Designing a minibinder for a Hyphomicrobium DUF3617 family protein

Target, a DUF3617 family protein from Hyphomicrobium (possibly a single domain of it): MKTVMPRLLRPIPLGLMGAAIMAIETTKPAGAEELPLRRPGLWQLTTVAETIGMKTFETCITQSDSIITGVGQQNCTTSKVLRLGDELYVDVECKTDSGKQKTSTVLTGDFATWYRAMSKMTFDPPEGGISNMGVTVDGKYLGSKCMP

Starting binder: MSSESLLDEALDVLAELIKRFDERDDRQGKQFYELFSELYDLLKEAAEKRDPAKAIAVLRQVRAFIYVMMKFGSASEENLFERLGRAVSRLLQ

Computed backbone of the complex, before any changes:
Amino acid sequence: MKTVMPRLLRPIPLGLMGAAIMAIETTKPAGAEELPLRRPGLWQLTTVAETIGMKTFETCITQSDSIITGVGQQNCTTSKVLRLGDELYVDVECKTDSGKQKTSTVLTGDFATWYRAMSKMTFDPPEGGISNMGVTVDGKYLGSKCMP
Amino acid sequence: MSSESLLDEALDVLAELIKRFDERDDRQGKQFYELFSELYDLLKEAAEKRDPAKAIAVLRQVRAFIYVMMKFGSASEENLFERLGRAVSRLLQ
């Protein structure tokens, strides 16, 4: 007896082919960029400030060295890090026995071969007749070896 | 603390920093030794001559270097920089 094979084609339900568009936007807090990490090794740091002029130092940078002083200290508050183009903006305000010290910093560079930090420190109340001081740091990577 | 006591404290901390930098065997240690030795000598001279204008000028230089060093310095001297900074800030009030 011959086998009979009925063929019945049914359209597949349209709902099985729905690709879930997962626009998962990880919501960071507004302005929550990370502070950059400088490439570990020996850096030449050139500092410019009115009262000291231009001074150049060699500094050994490790992964634990913050590019901005006061970050994570109990007496200090750090702003969100804001990116505007190639620049990063961060404020650190510290309470001391003398009053408030605020440091506003603009960071630029790749932090692997070079960077610039332009900081304005303010003192409230003024210290020794000044209410602010500007400091510019230019970093140049010299190599991975910190030994003389 | 009196102004004389704060100035003695600043000189004592500078001397300890100079000693610590002299014990280092790296380029930064040599650079800091030369820098802080000059600041110590200038401040000590101003104190001995009772020259408050020169003392204030040197203290302002010390304050600026503290801010720069604490931003980019080594953790091993951080306590000495903080102690110096407190004395200098009070002297400059």

None of these binders has been made or assayed, and every structure and binding effect described is a computed prediction.

1. The first parent is the starting binder, whose loop residue D26 only grazes the target's P148. Is D26T predicted to compromise binding? Result: No, predicted binding is intact and about the same, so the parent stays. T26 rests against P148, while the binder's R63 loses its hydrogen bond to the backbone of target E127. Threonine's methyl group may suit the proline ring, but the new contact brings no net gain.

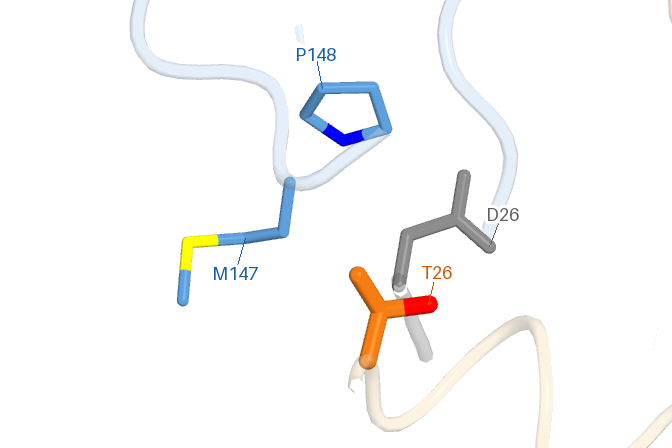
D26T beside target M147 and P148, with the old side chain in gray, the new one in orange and target residues in blue. Dashes in these pictures mark polar contacts in a single prediction; only those that persist from model to model count as bonds in the text.

2. The binder's Q28, in helix 2, hydrogen-bonds to target T59 and the backbone of E58. In helix 3, F65 lies against target I52 and K55, and M69 against F57. What is the predicted consequence of Q28Y+F65M+M69Y for target engagement? Result: Probably far weaker engagement, and the parent is kept. The mutant cannot be placed on the target with any confidence. Losing the glutamine's hydrogen bonds or reshaping the nonpolar surface could be responsible, but the edits cannot be judged separately.

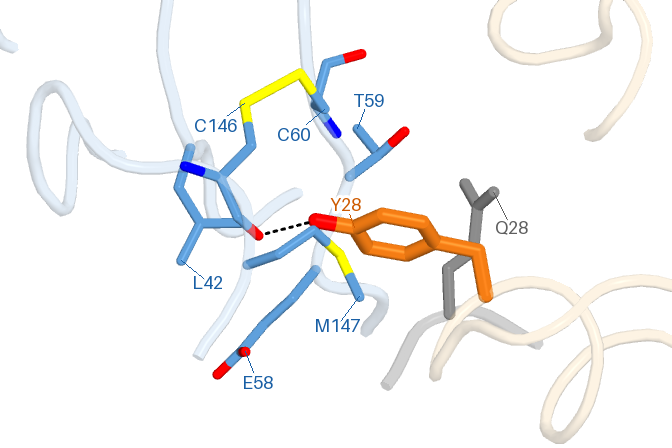
Q28Y, with target residues including E58, T59 and C60.

3. V68, in the binder's helix 3, touches T47 on a target strand. How should the V68I mutant rank against the parent in predicted binding? Result: Level with the parent, which is retained. I68 keeps T47 and also reaches target V135. The site seems to have room for an extra carbon, though filling it makes no clear difference here.

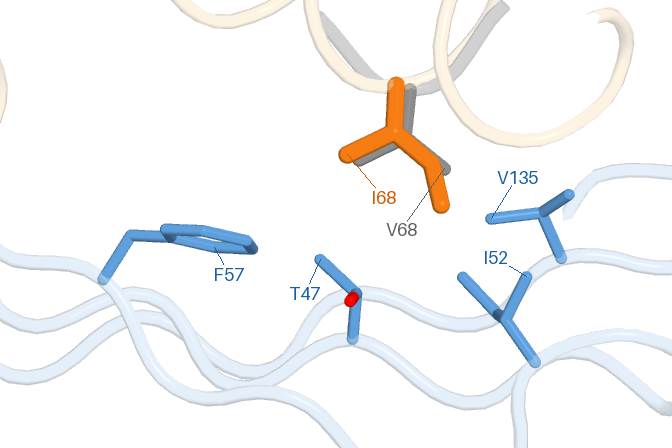
V68I among target T47, I52, F57 and V135.

4. S89, in the binder's helix 4, hydrogen-bonds to E127 in a target loop. Does S89N leave predicted binding better or worse than the parent's? Result: Better, and this mutant becomes the parent. N89 lies against target E127 and G128, and its neighbours rearrange. The binder's Y67 gains a hydrogen bond to E127, and R63 replaces R60 in bonding to the G128 backbone. Salt bridges from binder R63 to E127 and from binder R90 to target D97 are lost. The benefit may come from a better overall fit around this loop.

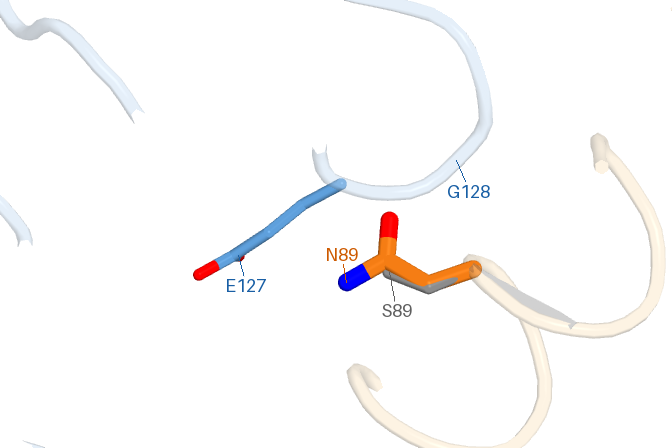
S89N next to target E127 and G128.

5. G85, also in the binder's helix 4, has no steady contact with the target. Assess whether G85R is expected to damage binding. Result: It isn't; predicted binding improves, and the parent now carries S89N+G85R. R85 forms salt bridges with target D97 and E127 and a hydrogen bond with S98, while the binder's R86 also pairs with D97. A long, positive side chain probably suits these acidic loops, and replacing glycine may also steady the helix.

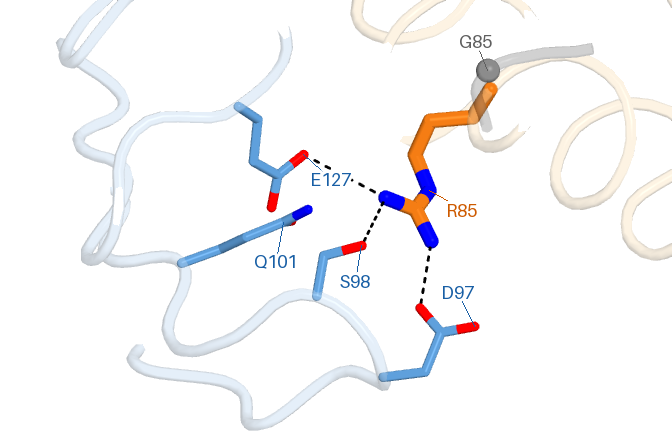
G85R with target D97, S98, Q101 and E127.

6. The binder's Y67, in helix 3, sits against target M121, F123 and M133 and hydrogen-bonds to E127. Does Y67T compromise binding in the prediction? Result: Yes, predicted binding is compromised, and the edit is dropped. T67 keeps the methionines but loses F123 and E127. The binder's R63 gains a bond to the E127 backbone, but R60 loses its backbone bond to target T51, and N89 leaves G128. Threonine is probably too short to span both the nonpolar patch and the glutamate.

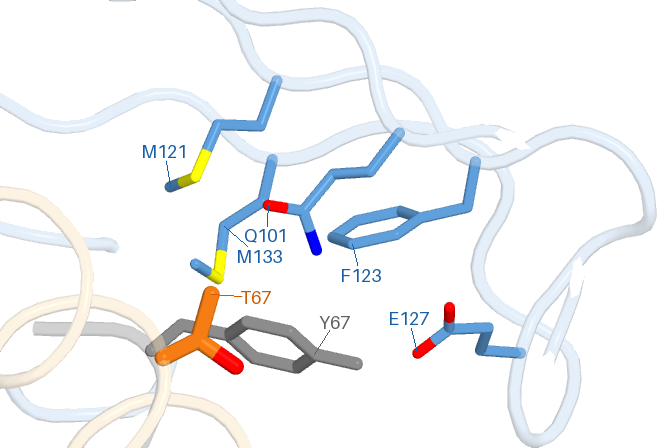
Y67T facing target M121, F123, E127 and M133.

7. Y67F keeps the binder's ring beside target M121, F123 and M133 and removes the hydroxyl that bonds to E127. Predict the consequence for target engagement. Result: Probably weaker engagement, so tyrosine stays. Like threonine, F67 holds the methionines but loses F123 and E127, and the binder's R85 loses its bond to target S98. A ring alone appears insufficient: the hydroxyl may both supply a hydrogen bond and position the ring.

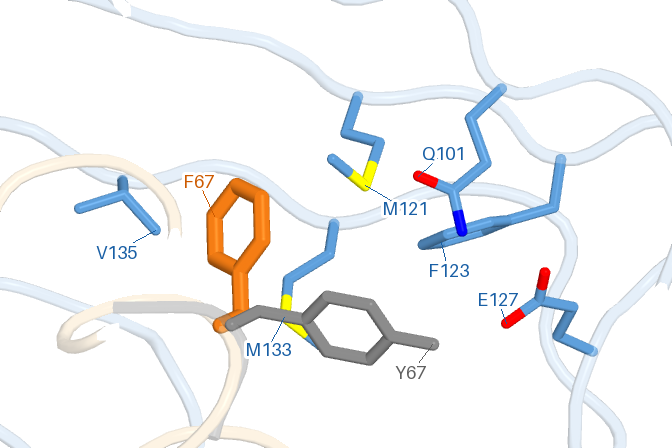
Y67F with target M121, F123, E127, M133 and V135.

8. R63, in the binder's helix 3, hydrogen-bonds to the backbone of target G128 and leans on I130. Where should the R63K mutant rank against the parent in modelled binding? Result: Far below the parent, which stands. The binder shifts on the target, and K63 instead meets F123 and M133 and forms a salt bridge with E127. Binder M70 gains contact with target T69, but binder R60, V68 and R85 lose their links to target T51, V135 and D97, respectively. Charge is preserved, so the likely need is for arginine's reach and its flat, hydrogen-bonding guanidinium group.

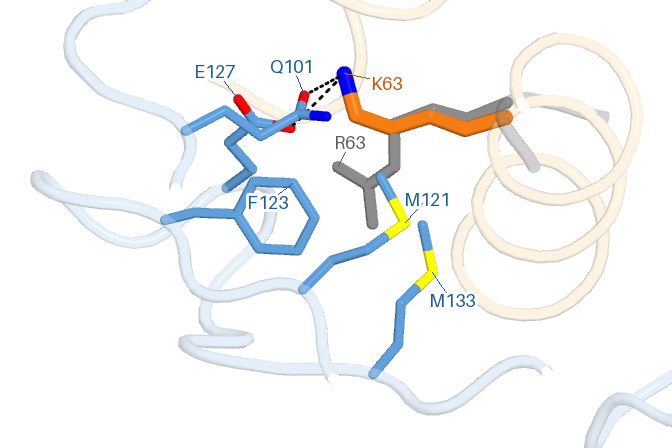
R63K with target M121, F123, E127 and M133.

9. The binder's K71, in helix 3, makes backbone hydrogen bonds with target T69 and touches M121. Is binding predicted to be better or worse with K71R? Result: Neither; predicted binding looks about equal, and the parent is unchanged. R71 trades those contacts for one with target V137, while the binder's Q61 gains contact with I52 and a bond to the T51 backbone. The gains and losses may roughly cancel.

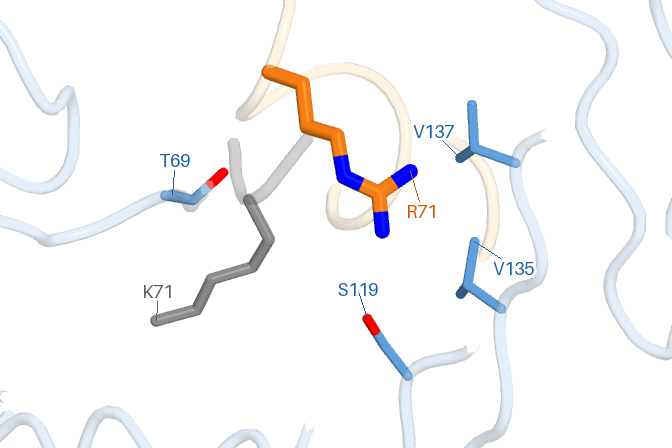
K71R near target T69, S119, V135 and V137.

10. L92, in the binder's helix 4, rests on target G128. Assess whether L92M damages predicted binding. Result: It does; predicted binding suffers, and leucine is kept. M92 still rests on G128, so the contacts do not explain the decline. One possibility is that branched leucine holds its shape against the loop better than flexible methionine does.

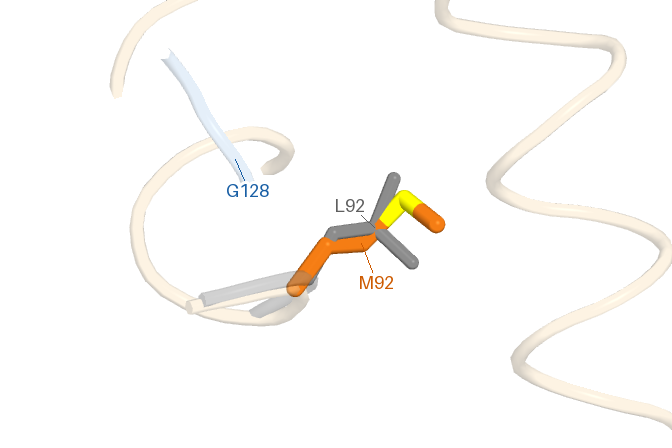
L92M beside target G128.

11. Y67G removes the binder side chain that contacts target M121, F123, M133 and E127. Is binding expected to be compromised? Result: Yes, predicted binding is severely compromised, and the edit is discarded. No reliable binding arrangement emerges. Glycine offers neither a ring nor a hydroxyl and may loosen helix 3, which could explain a larger loss than with threonine or phenylalanine.

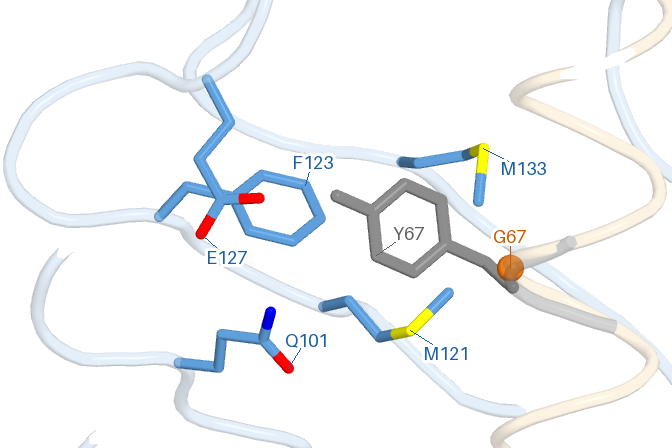
Y67G with target M121, F123, E127 and M133.

12. In the current parent, the binder's loop residue D26 has no lasting target contact. What does D26T do to predicted engagement in this S89N+G85R background? Result: Engagement is probably weaker, and the parent stays. T26 again meets target P148, and the binder's Q61 gains a bond to the backbone of target T51. These added contacts do not account for the decline. An edit that was neutral in mutant 1 can evidently be unfavorable in another background.

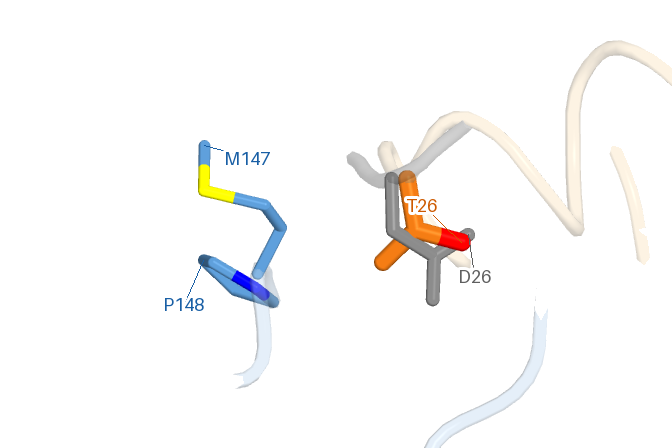
D26T near target M147 and P148.

13. The binder's F32, in helix 2, lies on target F57. Its K71 bonds through the backbone to target T69 and touches M121, and its R86, in helix 4, pairs with D97. How should F32Y+K71R+R86L rank against the parent in predicted binding? Result: Below the parent, so none of the edits is kept. Y32 stays on F57, and R71 retains the lysine's contacts while also lying against target T69 and T103. L86 merely brushes target D97 and S98. K71R alone was neutral, so suspicion falls on the lost salt bridge or the added hydroxyl, though neither is tested alone.

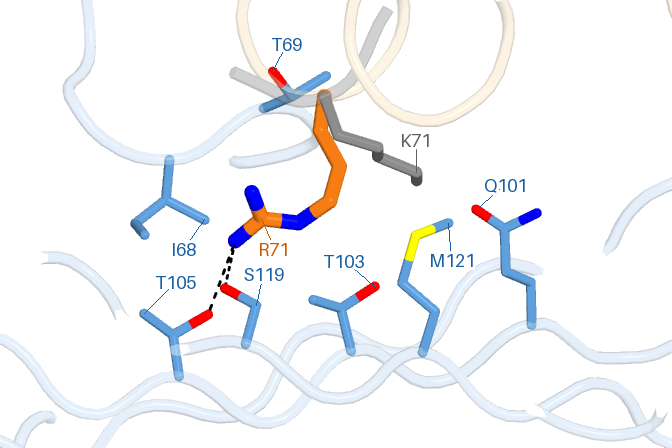
K71R with target residues including T69, Q101, T103 and M121.

14. The binder's A64, in helix 3, lightly touches target E50, T51, I52 and M133. Its Y67 contacts target M121, F123, M133 and E127, and its L92 rests on G128. Does A64E+Y67K+L92E leave predicted binding better or worse? Result: Far worse, and the parent is retained. The prediction settles on no dependable placement. The edits bring charges to largely nonpolar contacts, and each acid may be repelled by target E50 or E127. Losing Y67 was unfavorable by itself, but the blame cannot be apportioned.

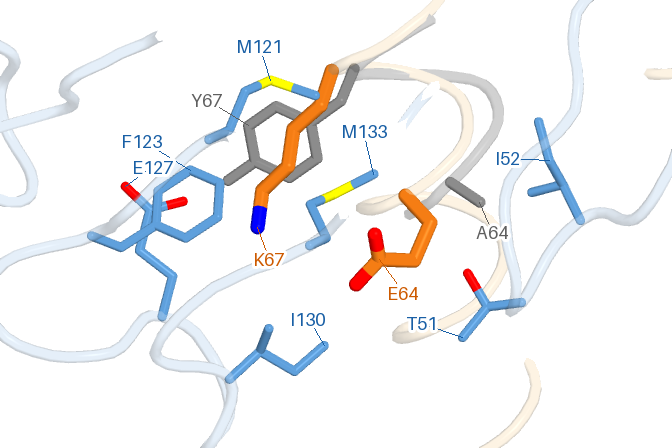
Y67K and A64E with target T51, I52, M121, F123, E127 and M133.

15. The binder's L35, in helix 2, touches target F57, and its V68 touches T47 and V135. Its terminal Q93 only skims target G128 and G129. Assess whether L35I+V68I+Q93S is expected to damage binding. Result: It isn't; predicted binding improves greatly, and all the edits are carried forward. I35 now lies against target K55, while I68 and S93 keep their predecessors' partners. The binder's E38 gains a salt bridge to K55, and its R60 and Q61 settle against target T51 and I52. Hydrogen bonds from binder Q28 to target T59 and from N89 to E127 are lost. A closer fit along T51 to K55 may explain the gain, but no single edit can be credited, and V68I alone was neutral in the starting binder.

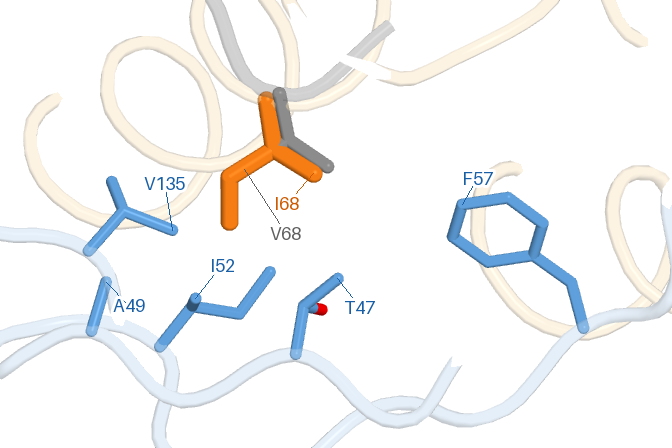
V68I with target T47, A49, I52, F57 and V135.

The best design is mutant 15, carrying L35I+V68I+G85R+S89N+Q93S. Its interface is confidently modelled, and it is predicted to bind far better than the starting binder.

Final binder: MSSESLLDEALDVLAELIKRFDERDDRQGKQFYEIFSELYDLLKEAAEKRDPAKAIAVLRQVRAFIYIMMKFGSASEENLFERLRRAVNRLLS

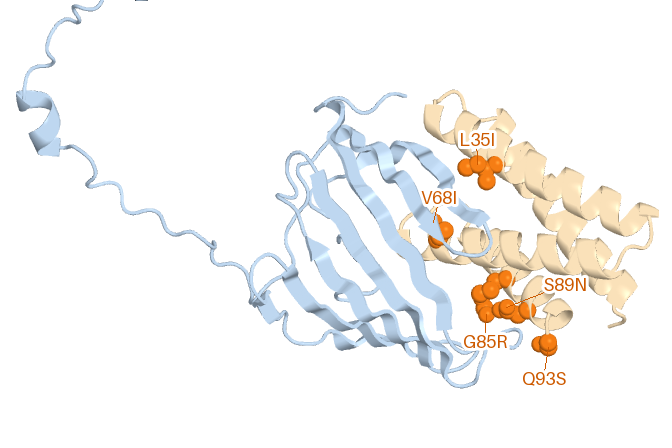
The whole final complex, with the target in pale blue, the binder in pale orange and side chains that differ from the start as orange spheres.

For this target, the predictions most clearly favor tyrosine at binder position 67, with its ring on target M121, F123 and M133 and its hydroxyl toward E127. They favor arginine at 63 to bond to the target's G128 backbone, arginine at 85 facing the acidic D97 and E127 loops, and asparagine at 89 and leucine at 92 against G128.

The final model also places the binder's nonpolar F32, I35, A64, F65, I68 and F72 on the target strands around T47, I52, K55, F57, V135 and V137. Binder R27, E38 and R86 pair with target E58, K55 and D97, and binder Q28 and Q31 bond to the E58 backbone. Single edits do not establish the need for these residues. Position 68 tolerates valine or isoleucine, and 71 lysine or arginine.

The predictions argue against shrinking Y67 or removing its hydroxyl, against lysine at 63 and methionine at 92, and against threonine at 26 once N89 and R85 are present. On the weaker evidence of combined edits, they also discourage acids at 64 and 92 and changing 28, 65 and 69 together.